Engineer: A phenylalanine in a loop at the very end of the chain marks an otherwise helical site on this target, a BZIP domain-containing protein from Punica granatum.

The target sequence is: MESLNGVVAVEGTTNQTIPLPPLMNGLNQIVIPNQQGIAAFMENRSNPASHHQPSQGTLPPTGNGANKKQVRAIANKEYLRNYRLKKITVTMQMEAELKALQDEIAAITPRIKNIDHQNGQLKVENDSVKEKISSYMTELVTREAKYEELRQERDVLKQIYDEIHGPPEQQESTMKNLADPKMMFLLDQDIF

The starting minibinder is: MSSKMSKKSKKVEKETKSLAKIVGKLLLKMAKNYYKKYAPNGMTKEQMKIFKVLVFLGKRLLKV

Predicted complex (target, then binder):
Amino acid sequence: MESLNGVVAVEGTTNQTIPLPPLMNGLNQIVIPNQQGIAAFMENRSNPASHHQPSQGTLPPTGNGANKKQVRAIANKEYLRNYRLKKITVTMQMEAELKALQDEIAAITPRIKNIDHQNGQLKVENDSVKEKISSYMTELVTREAKYEELRQERDVLKQIYDEIHGPPEQQESTMKNLADPKMMFLLDQDIF
Amino acid sequence: MSSKMSKKSKKVEKETKSLAKIVGKLLLKMAKNYYKKYAPNGMTKEQMKIFKVLVFLGKRLLKV
Repeated sequence: MESLNGVVAVEGTTNQTIPLPPLMNGLNQIVIPNQQGIAAFMENRSNPASHHQPSQGTLPPTGNGANKKQVRAIANKEYLRNYRLKKITVTMQMEAELKALQDEIAAITPRIKNIDHQNGQLKVENDSVKEKISSYMTELVTREAKYEELRQERDVLKQIYDEIHGPPEQQESTMKNLADPKMMFLLDQDIF
Repeated sequence: MSSKMSKKSKKVEKETKSLAKIVGKLLLKMAKNYYKKYAPNGMTKEQMKIFKVLVFLGKRLLKV
């Protein structure tokens, strides 16, 4: 009984199904961008600056113009590098979390197996106790029937004894009553 | 519970067997006196039946 503390199940005739940890719900709560979100992300990345960078980069030949295009190009490249770095970081975090969850499942698996074994043993013990109870109830019914049979015979014998010790007219009536086949049948039980 | 029923049943069994021996002896004694009373004058079929039943029941109760 105490060894069931690692199992959240209710004791007694507790359901054999052990509630699984909410790992399945946790996996569903991890929002991995779907294929369309990844594709939309890739589309934006393939064209991130084209809508806001009509000038190509070339180029103003003057120092100020060249500096403006060069600053935009650097900003765009930095934006893409940061975006890729963030995506890699999220991917590595998801992989680490997946590994941790897989390790937790592996640690839980032998506990489930042990509990299933204990439940099997308890079921065998419960069935054995039920069989013993059924056997005792059958014996009690048999003993009660025997007891009532013995009581009836005792009462009949006591009545005969009292009639024999009564007045002489009663004795004659008793002898005639004992000759009645019904009385002989009552005293002919297999108790004596 | 089982122990109480077993003691109660054994007590009744003992009383019943004791009564059977007592009544069995009394029935044989009655049969003897009945034969002694009616045999000199010739017993009727009904009287012989009563005598035979008393002997039978008496013997049966004593063999328990």

Analyst: All structures and binding effects here are computed, not measured. Positions 1 to 64 refer to the two-helix binder, and higher numbers to the target.

Engineer: What is expected of leucine in place of Tyr34 and tyrosine in place of Phe56?

Analyst: Binding is likely comparable, so the start remains the working design. Tyr56 keeps the contact with the target's Met184 and adds a hydrogen bond to Asp188, while Leu34 loses Met175. Gain and loss may cancel.

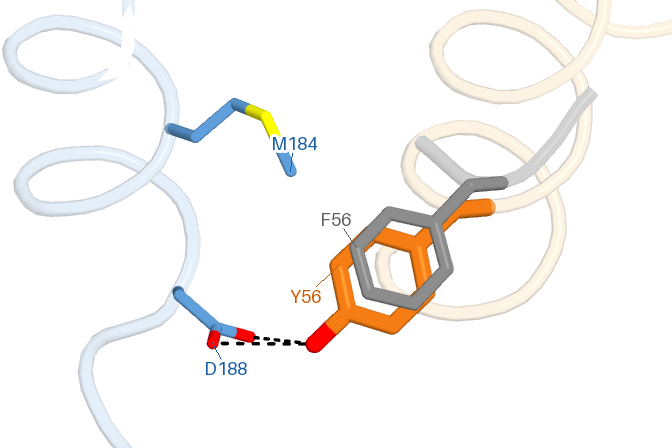
Tyrosine in place of Phe56, old side chain gray and new orange, with target Met184 and Asp188 in blue. Here and below, any dashes link polar atoms that lie close in one sampled model; the text counts only contacts that most of the models share.

Engineer: Does isoleucine in place of Thr16 leave affinity unchanged?

Analyst: No, predicted affinity rises, and this becomes the working design. Threonine hydrogen-bonds to the backbone of Leu150. Isoleucine instead rests against that leucine and still meets Arg154, suggesting that this spot suits a nonpolar side chain. The binder's Lys8 also gains a salt bridge to Glu144.

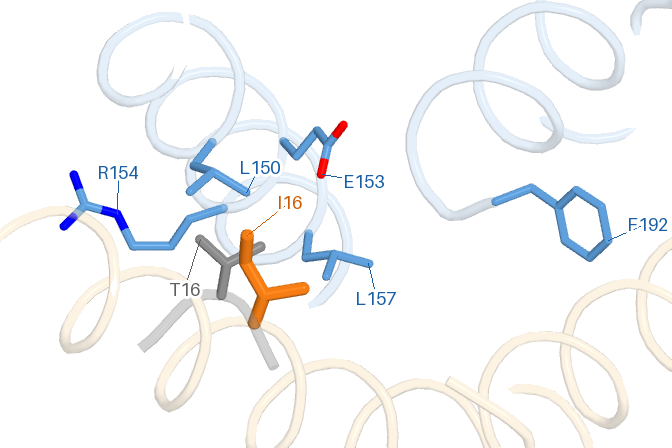
Isoleucine in place of Thr16, near target Leu150, Arg154 and Leu157.

Engineer: How do arginine in place of Lys8, lysine in place of Ser9 and leucine in place of Tyr38 alter the interaction?

Analyst: It is predicted to be greatly diminished, with no reliable placement of the binder. Lys8 had engaged Glu144 and Tyr147, while the other two only grazed the target. The cause cannot be singled out, and none is kept.

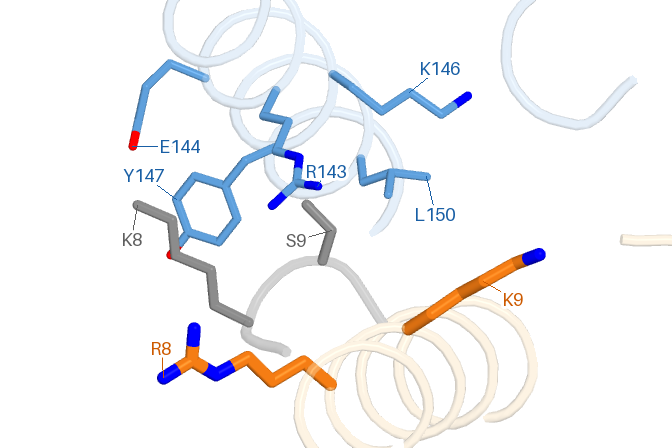
Arginine in place of Lys8 and lysine in place of Ser9, overlaid on the earlier pose near target Glu144 and Tyr147.

Engineer: What is the outlook for isoleucine in place of Leu27, phenylalanine in place of Tyr34 and alanine in place of Val53?

Analyst: Binding likely improves, and all three carry forward. Position 27 moves from Ile164 to Leu178, Phe34 retains Met175, and Ala53 keeps Ala179 but leaves Met184. The binder's Ile50 and Leu54 gain Ala179 and Leu178, respectively. The second helix may sit more snugly, though no single replacement can be credited.

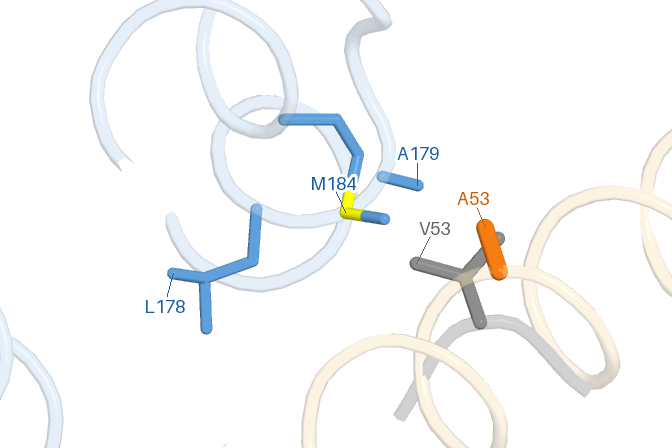
Alanine in place of Val53, near target Leu178, Ala179 and Met184.

Engineer: Is affinity unchanged with glutamate in place of Lys8 and asparagine in place of Val12?

Analyst: No, predicted affinity drops, so the working design stands. Glu8 loses Tyr147 and the bridge to Glu144, whose charge it now shares. Valine had nestled among Tyr147, Leu150 and Arg154, whereas polar asparagine only brushes Tyr147. Either change could be responsible.

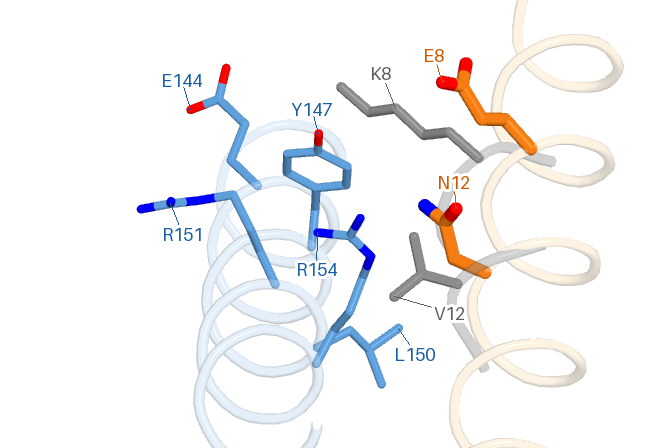
Asparagine in place of Val12 and glutamate in place of Lys8, near target Glu144, Tyr147 and Leu150.

Engineer: What do alanine in place of Leu19 and isoleucine in place of Val23 do to the interaction?

Analyst: The modelled interaction is about the same, and neither is adopted. Ala19 keeps Leu157 but loses Lys158, while Ile23 trades Ile160 for Leu157 and retains Tyr161. The larger side chain may compensate for the smaller.

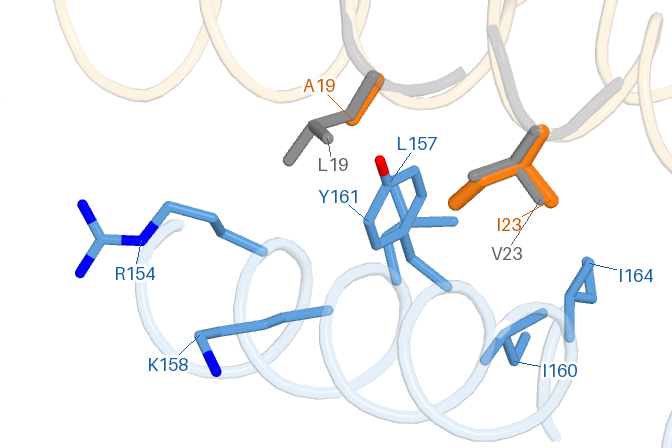
Isoleucine in place of Val23 and alanine in place of Leu19, near target Leu157, Lys158 and Tyr161.

Engineer: How should aspartate in place of Glu15 and isoleucine in place of Arg60 compare with the working design?

Analyst: Binding is likely much impaired, and the variant is dropped. The pose shifts and two salt bridges vanish: the shorter Asp15 hardly reaches Arg154, and uncharged Ile60 cannot pair with Asp188. Their shares of the loss are unclear.

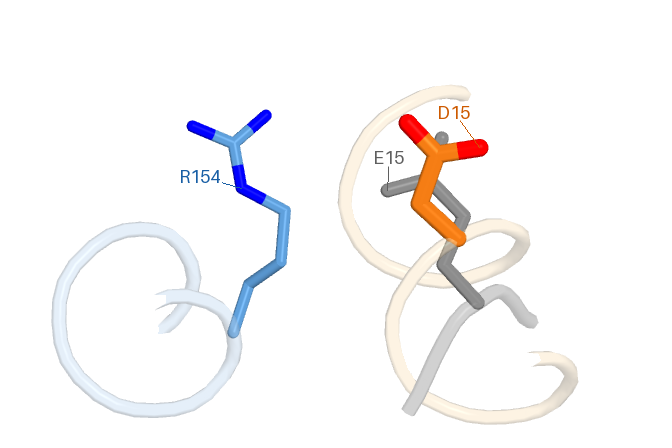
Aspartate in place of Glu15, near target Arg154.

Engineer: Does affinity stay level with alanine in place of both Ser2 and Val12, and tyrosine in place of Ala53?

Analyst: No, computed affinity falls sharply, with no dependable pose, so nothing is kept. Ser2 had scarcely met the target. Ala12 may underfill the space by Tyr147 and Leu150, or Tyr53 may crowd Ala179.

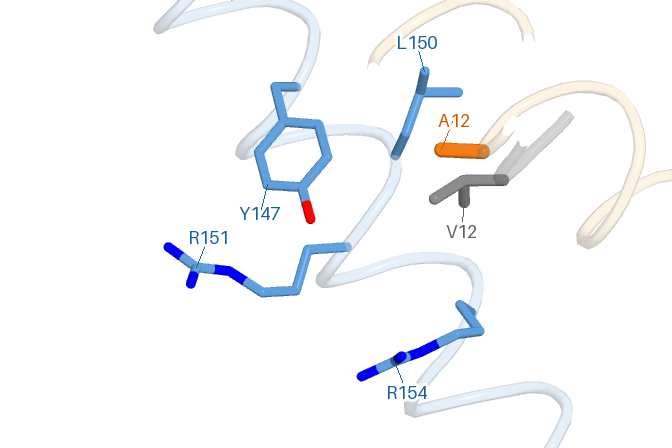
Alanine in place of Val12, near target Tyr147, Leu150 and Arg154.

Engineer: How does the interaction respond to arginine in place of Lys8, proline in place of Leu57 and lysine in place of Arg60?

Analyst: It is predicted to weaken greatly, and the working design stays. Both salt bridges survive, but position 57 loses Leu178 and the pose moves. Proline tends to break helices, making it a plausible but unproven cause.

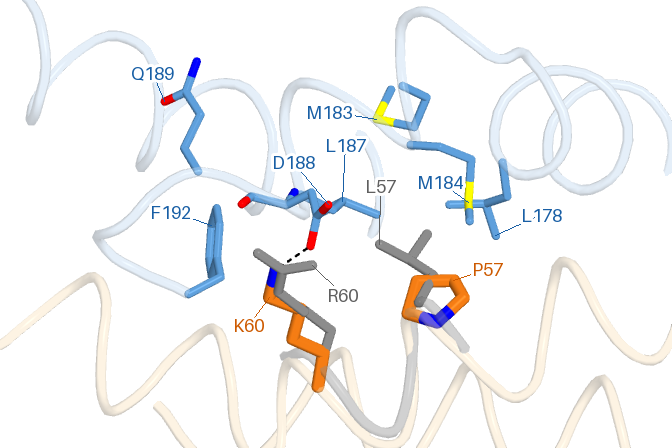
Lysine in place of Arg60 and proline in place of Leu57, near target Leu178, Met184 and Asp188.

Engineer: What is expected of leucine in place of Phe56 and methionine in place of Leu61?

Analyst: Binding likely improves, and both enter the working design. Leu56 still touches Met184, while Met61 keeps Leu157 and adds the target's terminal Phe192. Methionine's flexible length may help it span the two, although the replacements are not assessed separately.

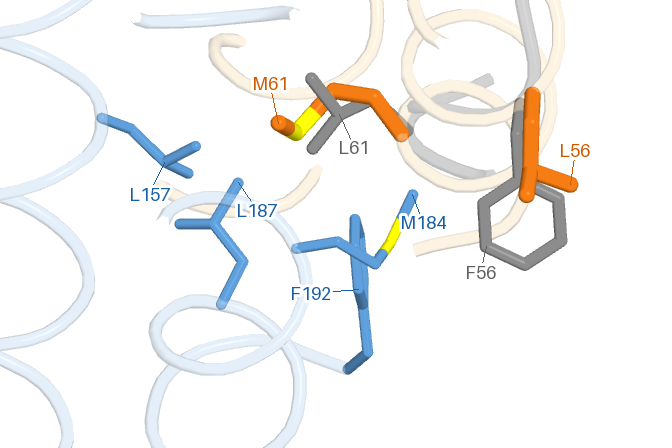
Methionine in place of Leu61 and leucine in place of Phe56, near target Leu157, Met184 and Phe192.

Engineer: Does glutamine in place of Glu13 leave affinity as it is?

Analyst: No, predicted affinity drops steeply, with no trustworthy pose, so glutamate stays. Glu13 only skims Leu150, and the contacts do not explain this result.

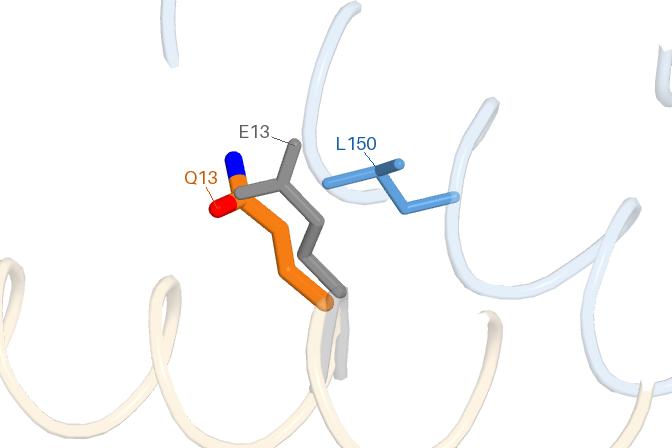
Glutamine in place of Glu13, overlaid on the earlier pose near target Leu150.

Engineer: How do leucine in place of Glu13, tyrosine in place of Ile16 and isoleucine in place of Leu57 affect the interaction?

Analyst: It is computed to be far weaker, the binder's placement is uncertain, and none is retained. Tyrosine may be too bulky where Ile16 fits against Leu150, Arg154 and Leu157. But the variant also alters a residue touching Leu178, Met184 and Phe192, and again removes Glu13.

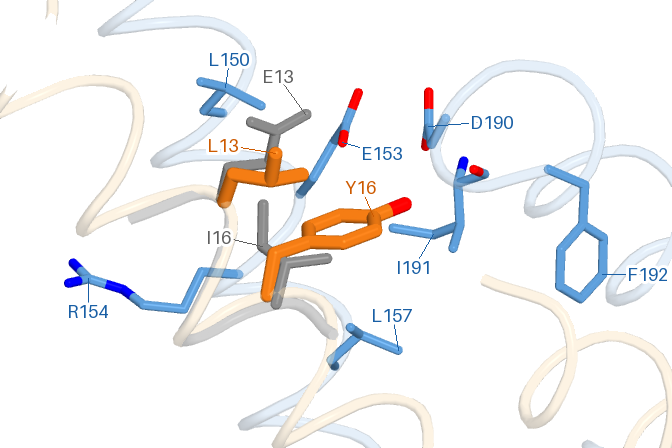
Tyrosine in place of Ile16 and leucine in place of Glu13, overlaid on the earlier pose near target Leu150, Arg154 and Leu157.

Engineer: What is the outlook for phenylalanine in place of Leu54?

Analyst: Binding is likely much impaired, so leucine stays. The ring meets the same Met175, Leu178 and Ala179, yet the binder's Leu26, Met30 and Ala53 lose His165, Leu178 and Ala179, respectively. Its bulk may wedge the surfaces apart.

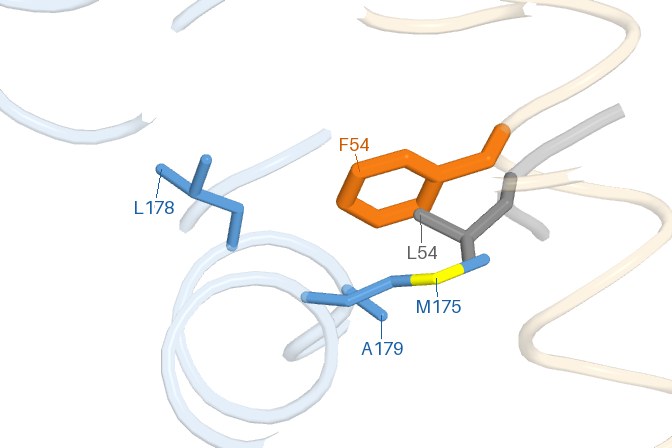
Phenylalanine in place of Leu54, near target Met175, Leu178 and Ala179.

Engineer: Is affinity unchanged with tryptophan in place of Lys4, tyrosine in place of Ala20 and lysine in place of Met61?

Analyst: No, expected affinity is far lower, no credible pose emerges, and the variant is set aside. Lys4 had a backbone hydrogen bond with Arg143, and Ala20 grazed Leu157. Either new ring might interfere, as might a charge where Met61 meets nonpolar Leu157 and Phe192.

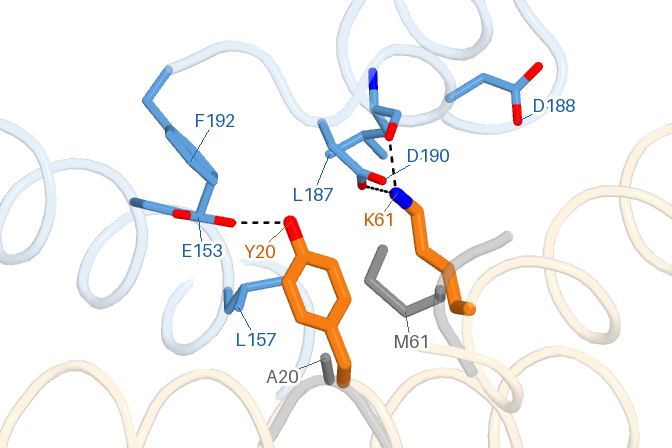
Lysine in place of Met61 and tyrosine in place of Ala20, near target Leu157 and Phe192.

Engineer: How does glutamate in place of Arg60 alter the interaction?

Analyst: The predicted interaction is greatly diminished, so arginine remains. Arg60 bridges to Asp188 and lies against Met184 and Phe192. Glutamate holds no stable contact, plausibly because Asp188 repels it. The pose shifts, and even the distant bridge from Lys8 to Glu144 breaks.

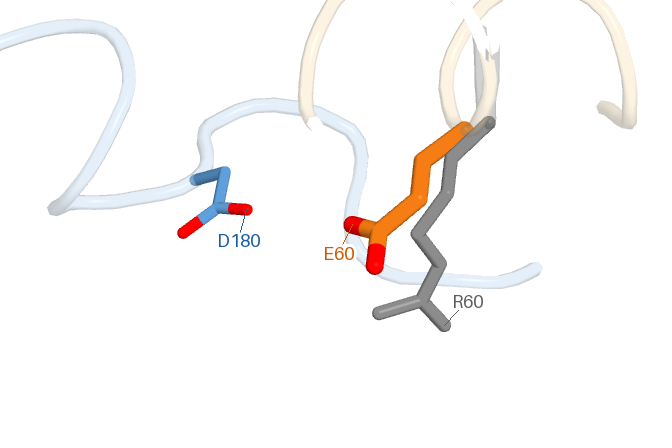
Glutamate in place of Arg60, with the old binder overlaid on the new pose and target Asp180 drawn.

Engineer: What is expected of serine in place of Val12, leucine in place of Ile27 and phenylalanine in place of Leu54?

Analyst: Binding is likely far worse, without a reliable pose, and none carries forward. Phe54 is already unfavorable alone, and serine may forfeit valine's packing against Tyr147, Leu150 and Arg154. Ile27 had only marginal contact.

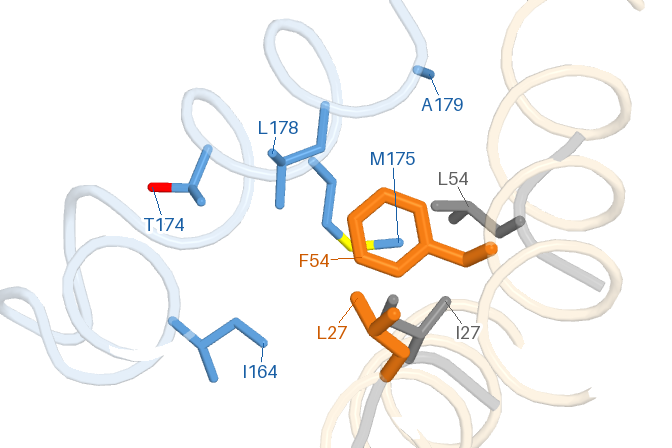
Phenylalanine in place of Leu54 and leucine in place of Ile27, near target Ile164, Met175 and Leu178.

Engineer: Which design comes out best overall?

Analyst: The one carrying Ile16, Ile27, Phe34, Ala53, Leu56 and Met61. It is predicted to bind far better than the start, with a confidently modelled interface.

Its sequence is: MSSKMSKKSKKVEKEIKSLAKIVGKLILKMAKNFYKKYAPNGMTKEQMKIFKALVLLGKRMLKV

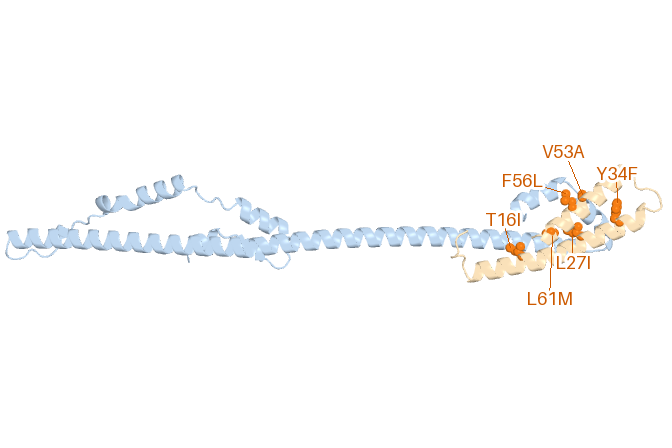
The final complex, target pale blue and binder pale orange, with side chains that differ from the start as orange spheres.

Engineer: What does this target want from a binder?

Analyst: The predictions favor a long nonpolar face supported by salt bridges. On the first helix, branched Val12 and Ile16 cover the target around Leu150, and Leu19, Val23 and Leu26 continue toward Tyr161, with some latitude at 19 and 23 together. On the second, they favor small Ala53, leucines at 54, 56 and 57, and Met61 reaching Phe192, though several of these preferences rest on combined replacements.

They also favor positive side chains at 8 and 60, facing Glu144 and Asp188, glutamate at 15 facing Arg154, and keeping Glu13 for reasons unknown. They argue against a negative charge at 60 or phenylalanine at 54 and, less certainly, against small or polar residues at 12, large rings at 16 or 53, proline at 57 and lysine at 61.